# Fitting a minibinder to a YfbU family protein

The target, a YfbU family protein from Flavobacteriales, presents a site that mixes acidic, basic and nonpolar side chains. A binder must offset the cost of stripping water from these charges while fitting the surface between them. Every structure and binding verdict here comes from computation, with no experiment behind it.

Target sequence: MIPETLTITERQILVSQFKILSTIGFNNDYETKIEILENGYTEQYFEVFDIATEEVPIEICEETTQILHMFRRIAETTELLSEEEKQSLDLEKIKFEGFDANHDAHYHYMTFLVNTMNQWQEYKRTYLNSHSRFPMLKYRKMLEYQYYLLDCDQYDLNKEDLKCMIELLSSSKKIVSLEV

Starting 94-residue minibinder: MTEEEADKFFRKLVEFLRAGNVEYVQAFTRYSMKRQQRAIDAGGDEYASAVIAYPYLELALAAADRHSRGEISRDEAIEALRQIARELIAALRQ

Predicted complex (target, then binder):
Amino acid sequence: MIPETLTITERQILVSQFKILSTIGFNNDYETKIEILENGYTEQYFEVFDIATEEVPIEICEETTQILHMFRRIAETTELLSEEEKQSLDLEKIKFEGFDANHDAHYHYMTFLVNTMNQWQEYKRTYLNSHSRFPMLKYRKMLEYQYYLLDCDQYDLNKEDLKCMIELLSSSKKIVSLEV
Amino acid sequence: MTEEEADKFFRKLVEFLRAGNVEYVQAFTRYSMKRQQRAIDAGGDEYASAVIAYPYLELALAAADRHSRGEISRDEAIEALRQIARELIAALRQ
């Protein structure tokens, strides 16, 4: 949360810290922050704080990587299909469409994994902001099927699994737990 | 995690690691750890085997992470996974 106001003590502490940092580094961008704080220009406080106001939950981070893993598996399985088999499946329904940069923290975490951590490099060129407004709804239904397979100790996908994912998306059907 | 499930799981992890898919090893091991944690939290019939299996899955994830960082070779990671599997299976038999 960006504070709407700061006490004189808080302003003084931050000014002193930014002055110290400006003397240590070769980057001198602290001058604007110092002027804002010294004069209490509260409308500009968002320029002073560079840290994200909220953490990304571990569940979102894990969901991101599970989605990337799932689409890698789908791509690998698809490459093993004949052209006739590929044409028999509506593969456009189960393609990776990216994440919504405005609404999905998944977008920013994927960008970090691909660009900074150099992971998931097959996504480097084809990923960006999703044209679909709610791609996560599709992905979560597909993840339900993947988790069902993993709970059954099935680690490889086959053509029938791709078909089941496509049908799940078409029917709005949810895979029910195997437990009674 | 039963003995049969552990044997199947670790054979699959070795297969993925040989194929160069260390991210698959990491992802599937993390998911398996979540399954064991759920069994531990539930306190039912799978509790004892889940408590046994969980630390071995942590070791498997650590071996995959070390390989991913370049600290050990693929062959060293495969041998670590095989040793972990043997120890887990032995522990589940008792």

Each mutant is compared with the baseline, the best design so far. Residues named below belong to the binder up to number 38, and to the target from 62 onward.

## 1. A27V

Problem: Ala27 lies in helix 2 of the starting design, which has no reliable modelled placement on the target. How does A27V change predicted binding?

Solution: It boosts it greatly, and this mutant becomes the baseline. Val27 nestles against target Thr65, Gln66, His69 and Trp120, probably filling space that alanine leaves empty.

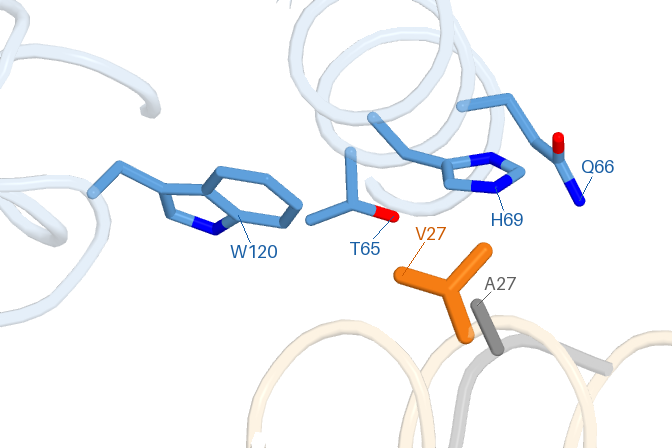
A27V, with the old side chain gray, the new one orange, and target Thr65, Gln66, His69 and Trp120 blue. In every panel, a dashed line is a polar contact in that particular model; the description keeps to bonds found in a majority of the models.

## 2. Y24L

Problem: Tyr24, in helix 2, touches target His69, Arg72, Arg73 and Glu76, hydrogen-bonding to Glu76 and the Arg73 backbone. Which way does predicted binding go with Y24L?

Solution: Downward, so the baseline stands. Leu24 touches His69, Arg72 and Trp120, but the missing hydrogen bonds likely cost it.

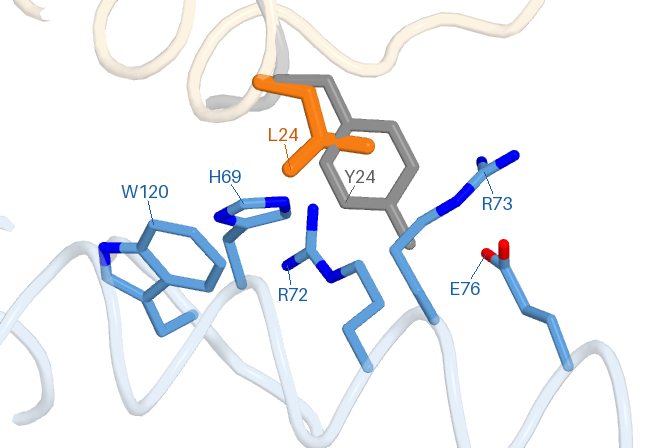
Y24L beside target His69, Arg72, Arg73, Glu76 and Trp120.

## 3. E5Q and Y24D

Problem: Glu5, in helix 1, sits near the like-charged target Asp153, while Tyr24 meets the patch around Arg73. Where, if anywhere, do E5Q and Y24D move predicted binding?

Solution: Sharply upward, and both replacements join the baseline. Gln5 hydrogen-bonds to Asp153, while Asp24 hydrogen-bonds to His69 and forms salt bridges with Arg72 and Arg73. Relieved repulsion and new attraction may both contribute.

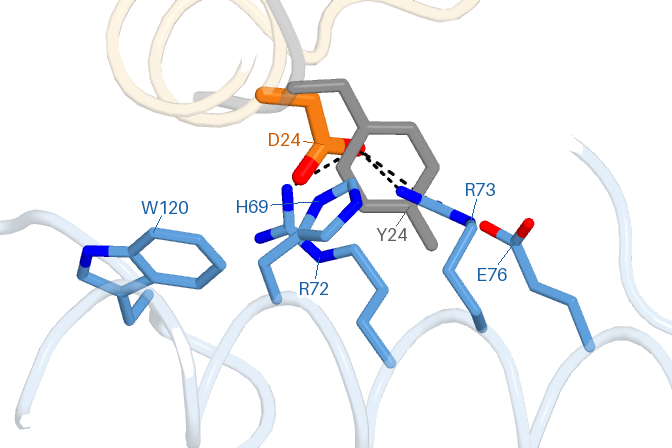
Y24D beside target His69, Arg72, Arg73, Glu76 and Trp120.

## 4. Q5K and D24E

Problem: Gln5 bonds to target Asp153, and Asp24 to His69, Arg72 and Arg73. Do Q5K and D24E affect predicted binding at all?

Solution: Yes, they weaken it, and neither is kept. Lys5 forms a salt bridge with Asp153, and Glu24 retains aspartate's polar partners. Binder Lys12 now approaches target Arg73, so repulsion or a poorer fit of the longer side chains may be responsible.

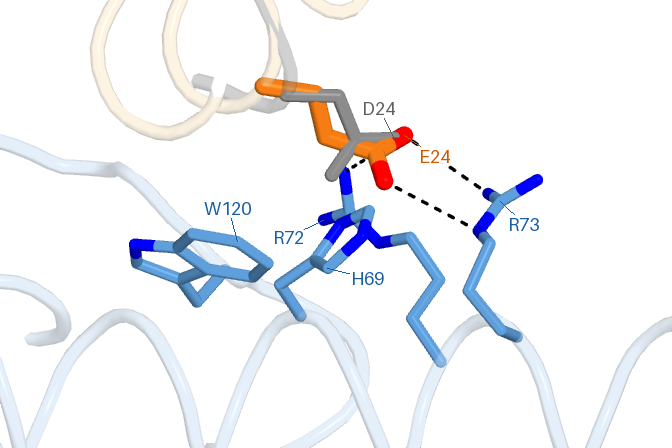
D24E beside target His69, Arg72, Arg73 and Trp120.

## 5. R35G

Problem: Arg35, in helix 2, pairs with target Asp151 and Asp153 and hydrogen-bonds to the backbone of Leu150 and Asp151. Is R35G a predicted upgrade or downgrade?

Solution: A downgrade, so Arg35 stays. Gly35 makes no lasting contact, and binder Arg38 loses its salt bridge with Asp151. The acidic patch apparently needs its positive partners.

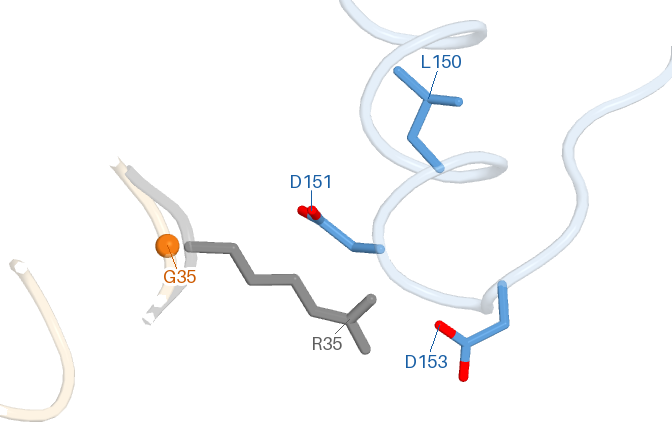
R35G beside target Leu150, Asp151 and Asp153.

## 6. Y31L

Problem: Tyr31, in helix 2, rests against target Tyr147, Leu150 and Asp151, hydrogen-bonding to the last. Does predicted binding drop with Y31L?

Solution: Yes, it drops, and Tyr31 stays. Leu31 touches Gln66 instead, probably lacking the ring's reach.

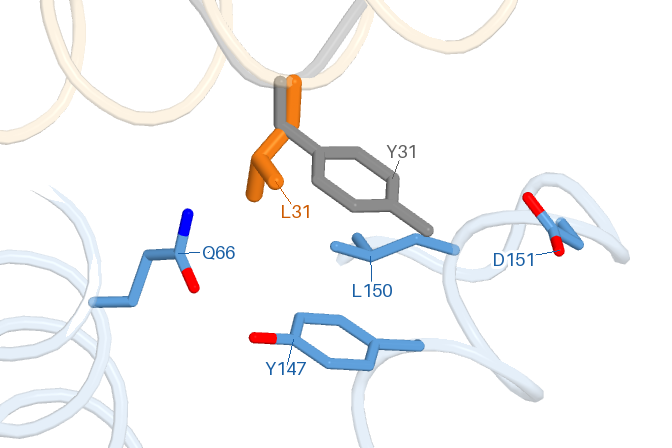
Y31L beside target Gln66, Tyr147, Leu150 and Asp151.

## 7. F28L

Problem: Phe28, in helix 2, contacts target His69, Leu150 and Tyr155. How does F28L change predicted binding?

Solution: It boosts it, and Leu28 enters the baseline. Leucine touches the same residues, so the contacts do not explain the gain; a smaller side chain may fit more easily.

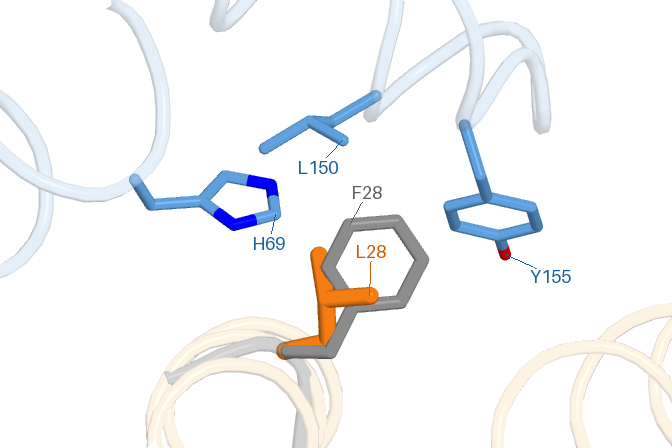
F28L beside target His69, Leu150 and Tyr155.

## 8. F16W

Problem: Phe16, in helix 1, leans on target Arg73. Which way does predicted binding shift with F16W?

Solution: There is no clear shift, so Phe16 stays. Trp16 adds contact with His69 and Tyr155, perhaps offset as Leu28 leaves His69 and Arg35 loses its Asp151 salt bridge.

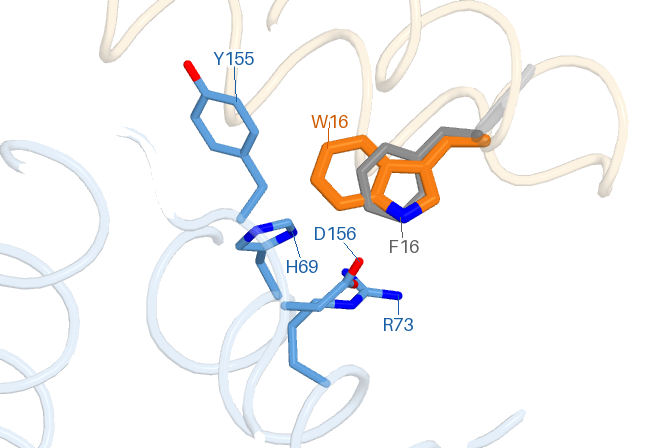
F16W beside target His69, Arg73, Tyr155 and Asp156.

## 9. F9V

Problem: Phe9, in helix 1, touches target Tyr155. In what direction, if any, does F9V move predicted binding?

Solution: It stays roughly put, and the baseline is unchanged. Val9 still reaches Tyr155, suggesting that this contact needs no ring.

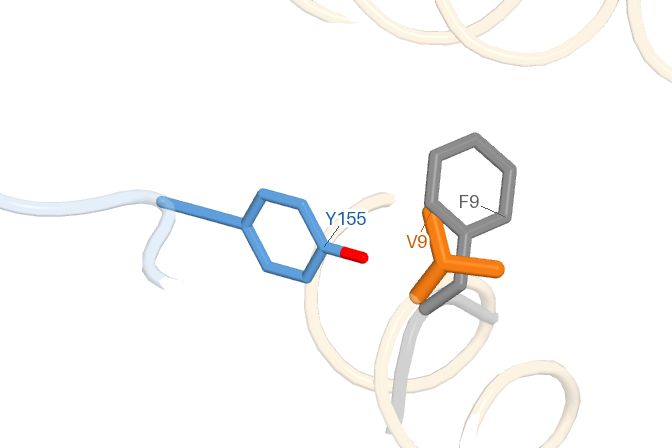
F9V beside target Tyr155.

## 10. L28A and K34R

Problem: Leu28 touches target His69, Leu150 and Tyr155, while Lys34, also in helix 2, pairs with Glu62. Do L28A and K34R do anything to predicted binding?

Solution: Not really, and neither is kept. Ala28 has no stable contact, while Arg34 preserves the salt bridge. Binder Lys8 and Phe16 now touch Tyr155 and His69 respectively, possibly compensating.

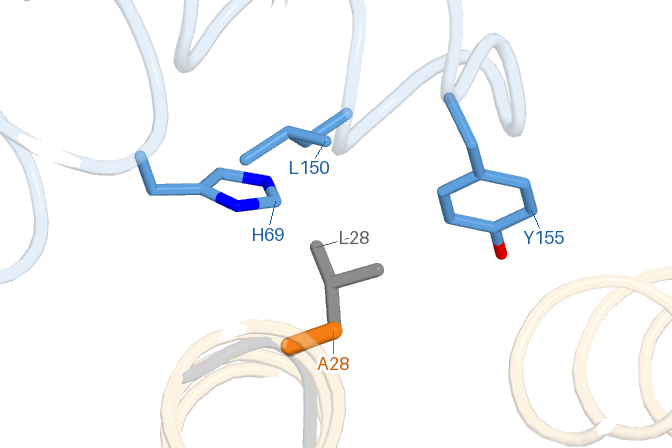
L28A beside target His69, Leu150 and Tyr155.

## 11. R35Y

Problem: Arg35 engages target Leu150, Asp151 and Asp153. For predicted binding, is R35Y an upgrade or a downgrade?

Solution: A downgrade, leaving the baseline in place. Tyr35 touches Asp151, but the salt bridges from positions 35 and 38 vanish. Bulk seems a poor substitute for charge.

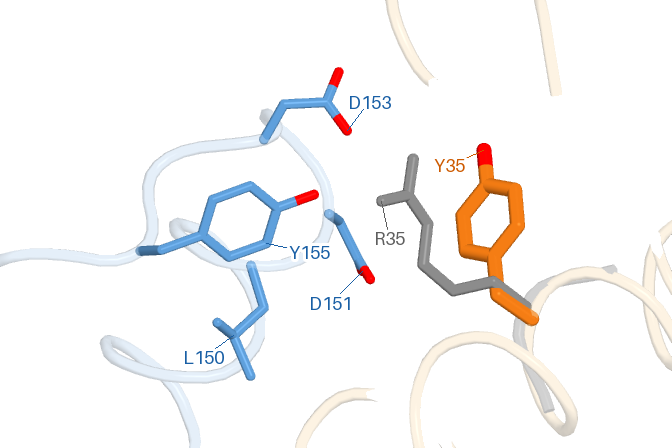
R35Y beside target Leu150, Asp151, Asp153 and Tyr155.

## 12. F16W and L28R

Problem: Phe16 touches target Arg73, and Leu28 meets His69, Leu150 and Tyr155. Does predicted binding drop with F16W and L28R?

Solution: Yes, and both are set aside. Trp16 again spans His69, Arg73 and Tyr155, while Arg28 touches Leu150 and Tyr155 and hydrogen-bonds to the Leu150 backbone. Since F16W alone is neutral, the long, charged Arg28 is the likelier cause, alone or by crowding Trp16.

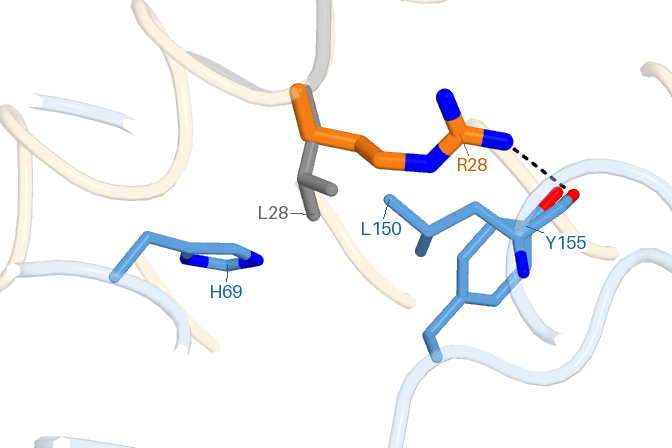
L28R beside target His69, Leu150 and Tyr155.

## 13. K12V and L28W

Problem: Lys12, in helix 1, touches target Tyr155 and pairs with Asp156; Leu28 lies against His69, Leu150 and Tyr155. How do K12V and L28W change predicted binding?

Solution: They erode it severely, so the baseline holds. Val12 keeps Tyr155 but loses the salt bridge. Trp28 keeps leucine's partners, reaches Arg73 and hydrogen-bonds to His69. Lost charge pairing, crowding or both could be responsible.

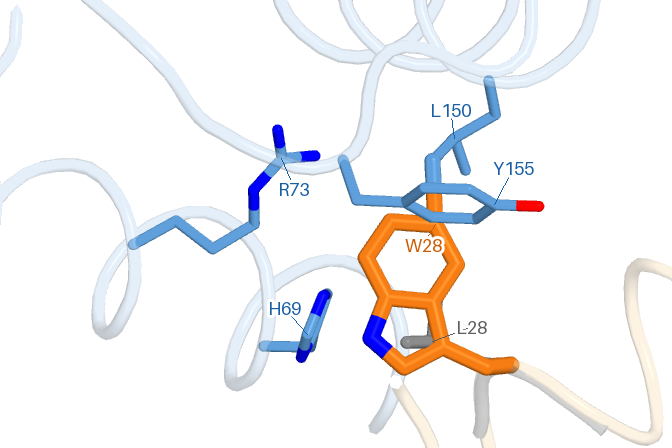
L28W beside target His69, Arg73, Leu150 and Tyr155.

## 14. D24E and R35Y

Problem: Asp24 pairs with target Arg72 and Arg73, and Arg35 with Asp151 and Asp153. Which way does predicted binding go with D24E and R35Y?

Solution: Steeply downward, and neither is kept. Glu24 holds His69 but loses its salt bridges and nears the like-charged Glu76; Tyr35 merely touches Asp151. The fall exceeds that of R35Y alone, suggesting that glutamate's extra length adds a cost.

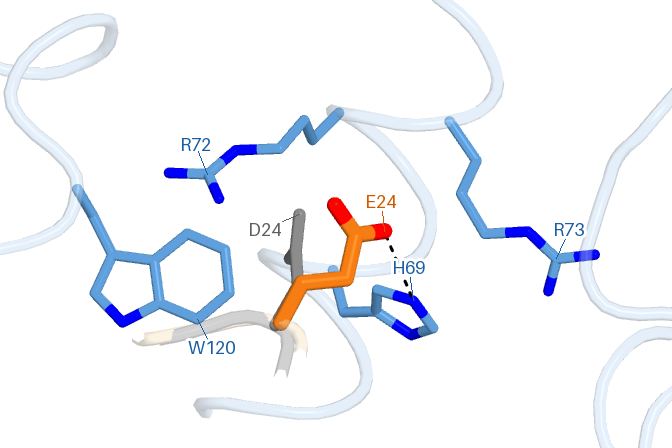
D24E beside target His69, Arg72, Arg73 and Trp120.

## 15. Y31W

Problem: Tyr31 contacts target Tyr147 and Leu150 and hydrogen-bonds to Asp151. Where, if anywhere, does Y31W move predicted binding?

Solution: It stays about level, and Tyr31 remains. Trp31 lies against Leu150 and Asp151 without the hydrogen bond, so an aromatic surface probably matters more than the hydroxyl.

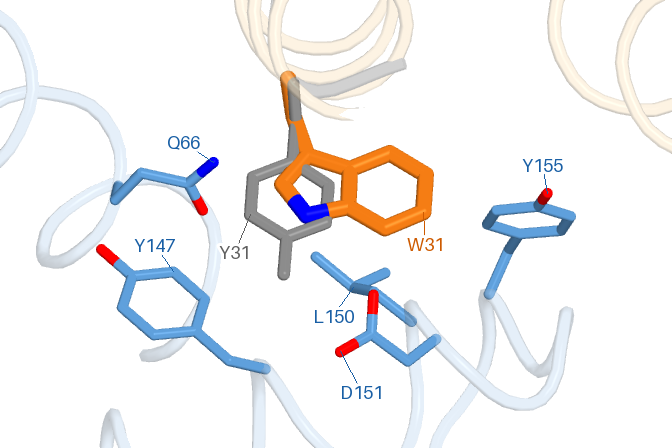
Y31W beside target Gln66, Tyr147, Leu150, Asp151 and Tyr155.

## 16. D24L

Problem: Asp24 hydrogen-bonds to target His69 and pairs with Arg72 and Arg73. Does D24L alter predicted binding?

Solution: Yes, it weakens it greatly, so Asp24 stays. Leu24 touches His69, Arg72 and Trp120 but makes no polar bonds, which points to the carboxylate as this position's main asset.

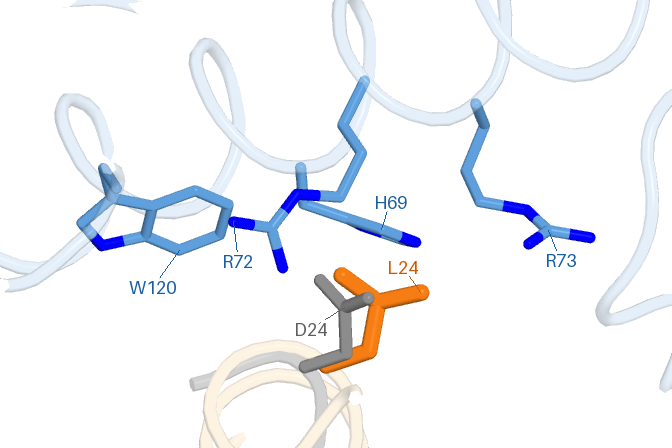
D24L beside target His69, Arg72, Arg73 and Trp120.

## What this target wants

The best design overall is mutant 7, carrying E5Q, Y24D, A27V and F28L. Its interface is confidently modelled, and its predicted binding is far better than that of the start.

Final sequence: MTEEQADKFFRKLVEFLRAGNVEDVQVLTRYSMKRQQRAIDAGGDEYASAVIAYPYLELALAAADRHSRGEISRDEAIEALRQIARELIAALRQ

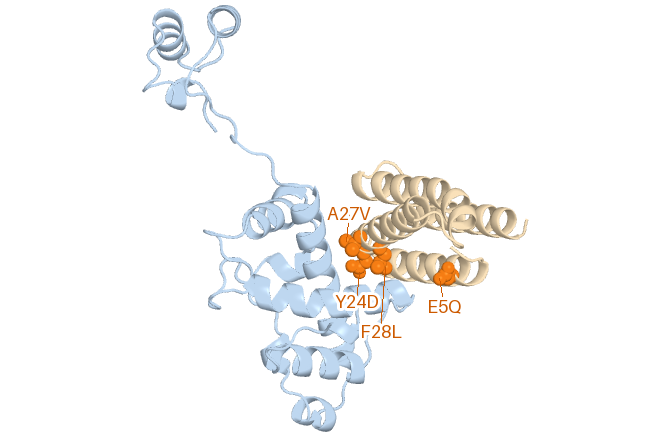
The final complex, with the target pale blue, the binder pale orange, and side chains that differ from the start as orange spheres.

The predictions favor an interface carried by binder helix 2, with complementary charges flanking a nonpolar middle. At one end, a short acidic side chain at position 24 meets target Arg72 and Arg73. At the other, Arg35 meets target Asp151 and Asp153. Between them, the preferences are valine at 27, a moderate side chain such as leucine at 28, and an aromatic ring at 31.

Helix 1 tolerates valine at 9 or tryptophan at 16. The favored design also has neutral Gln5 near target Asp153 and positive Lys12 near Asp156, although neither position is tested alone.

The predictions argue against leucine at 24 or 31 and against removing the charge at 35. Less certainly, because the evidence comes from paired replacements, they also disfavor glutamate at 24 and arginine or tryptophan at 28.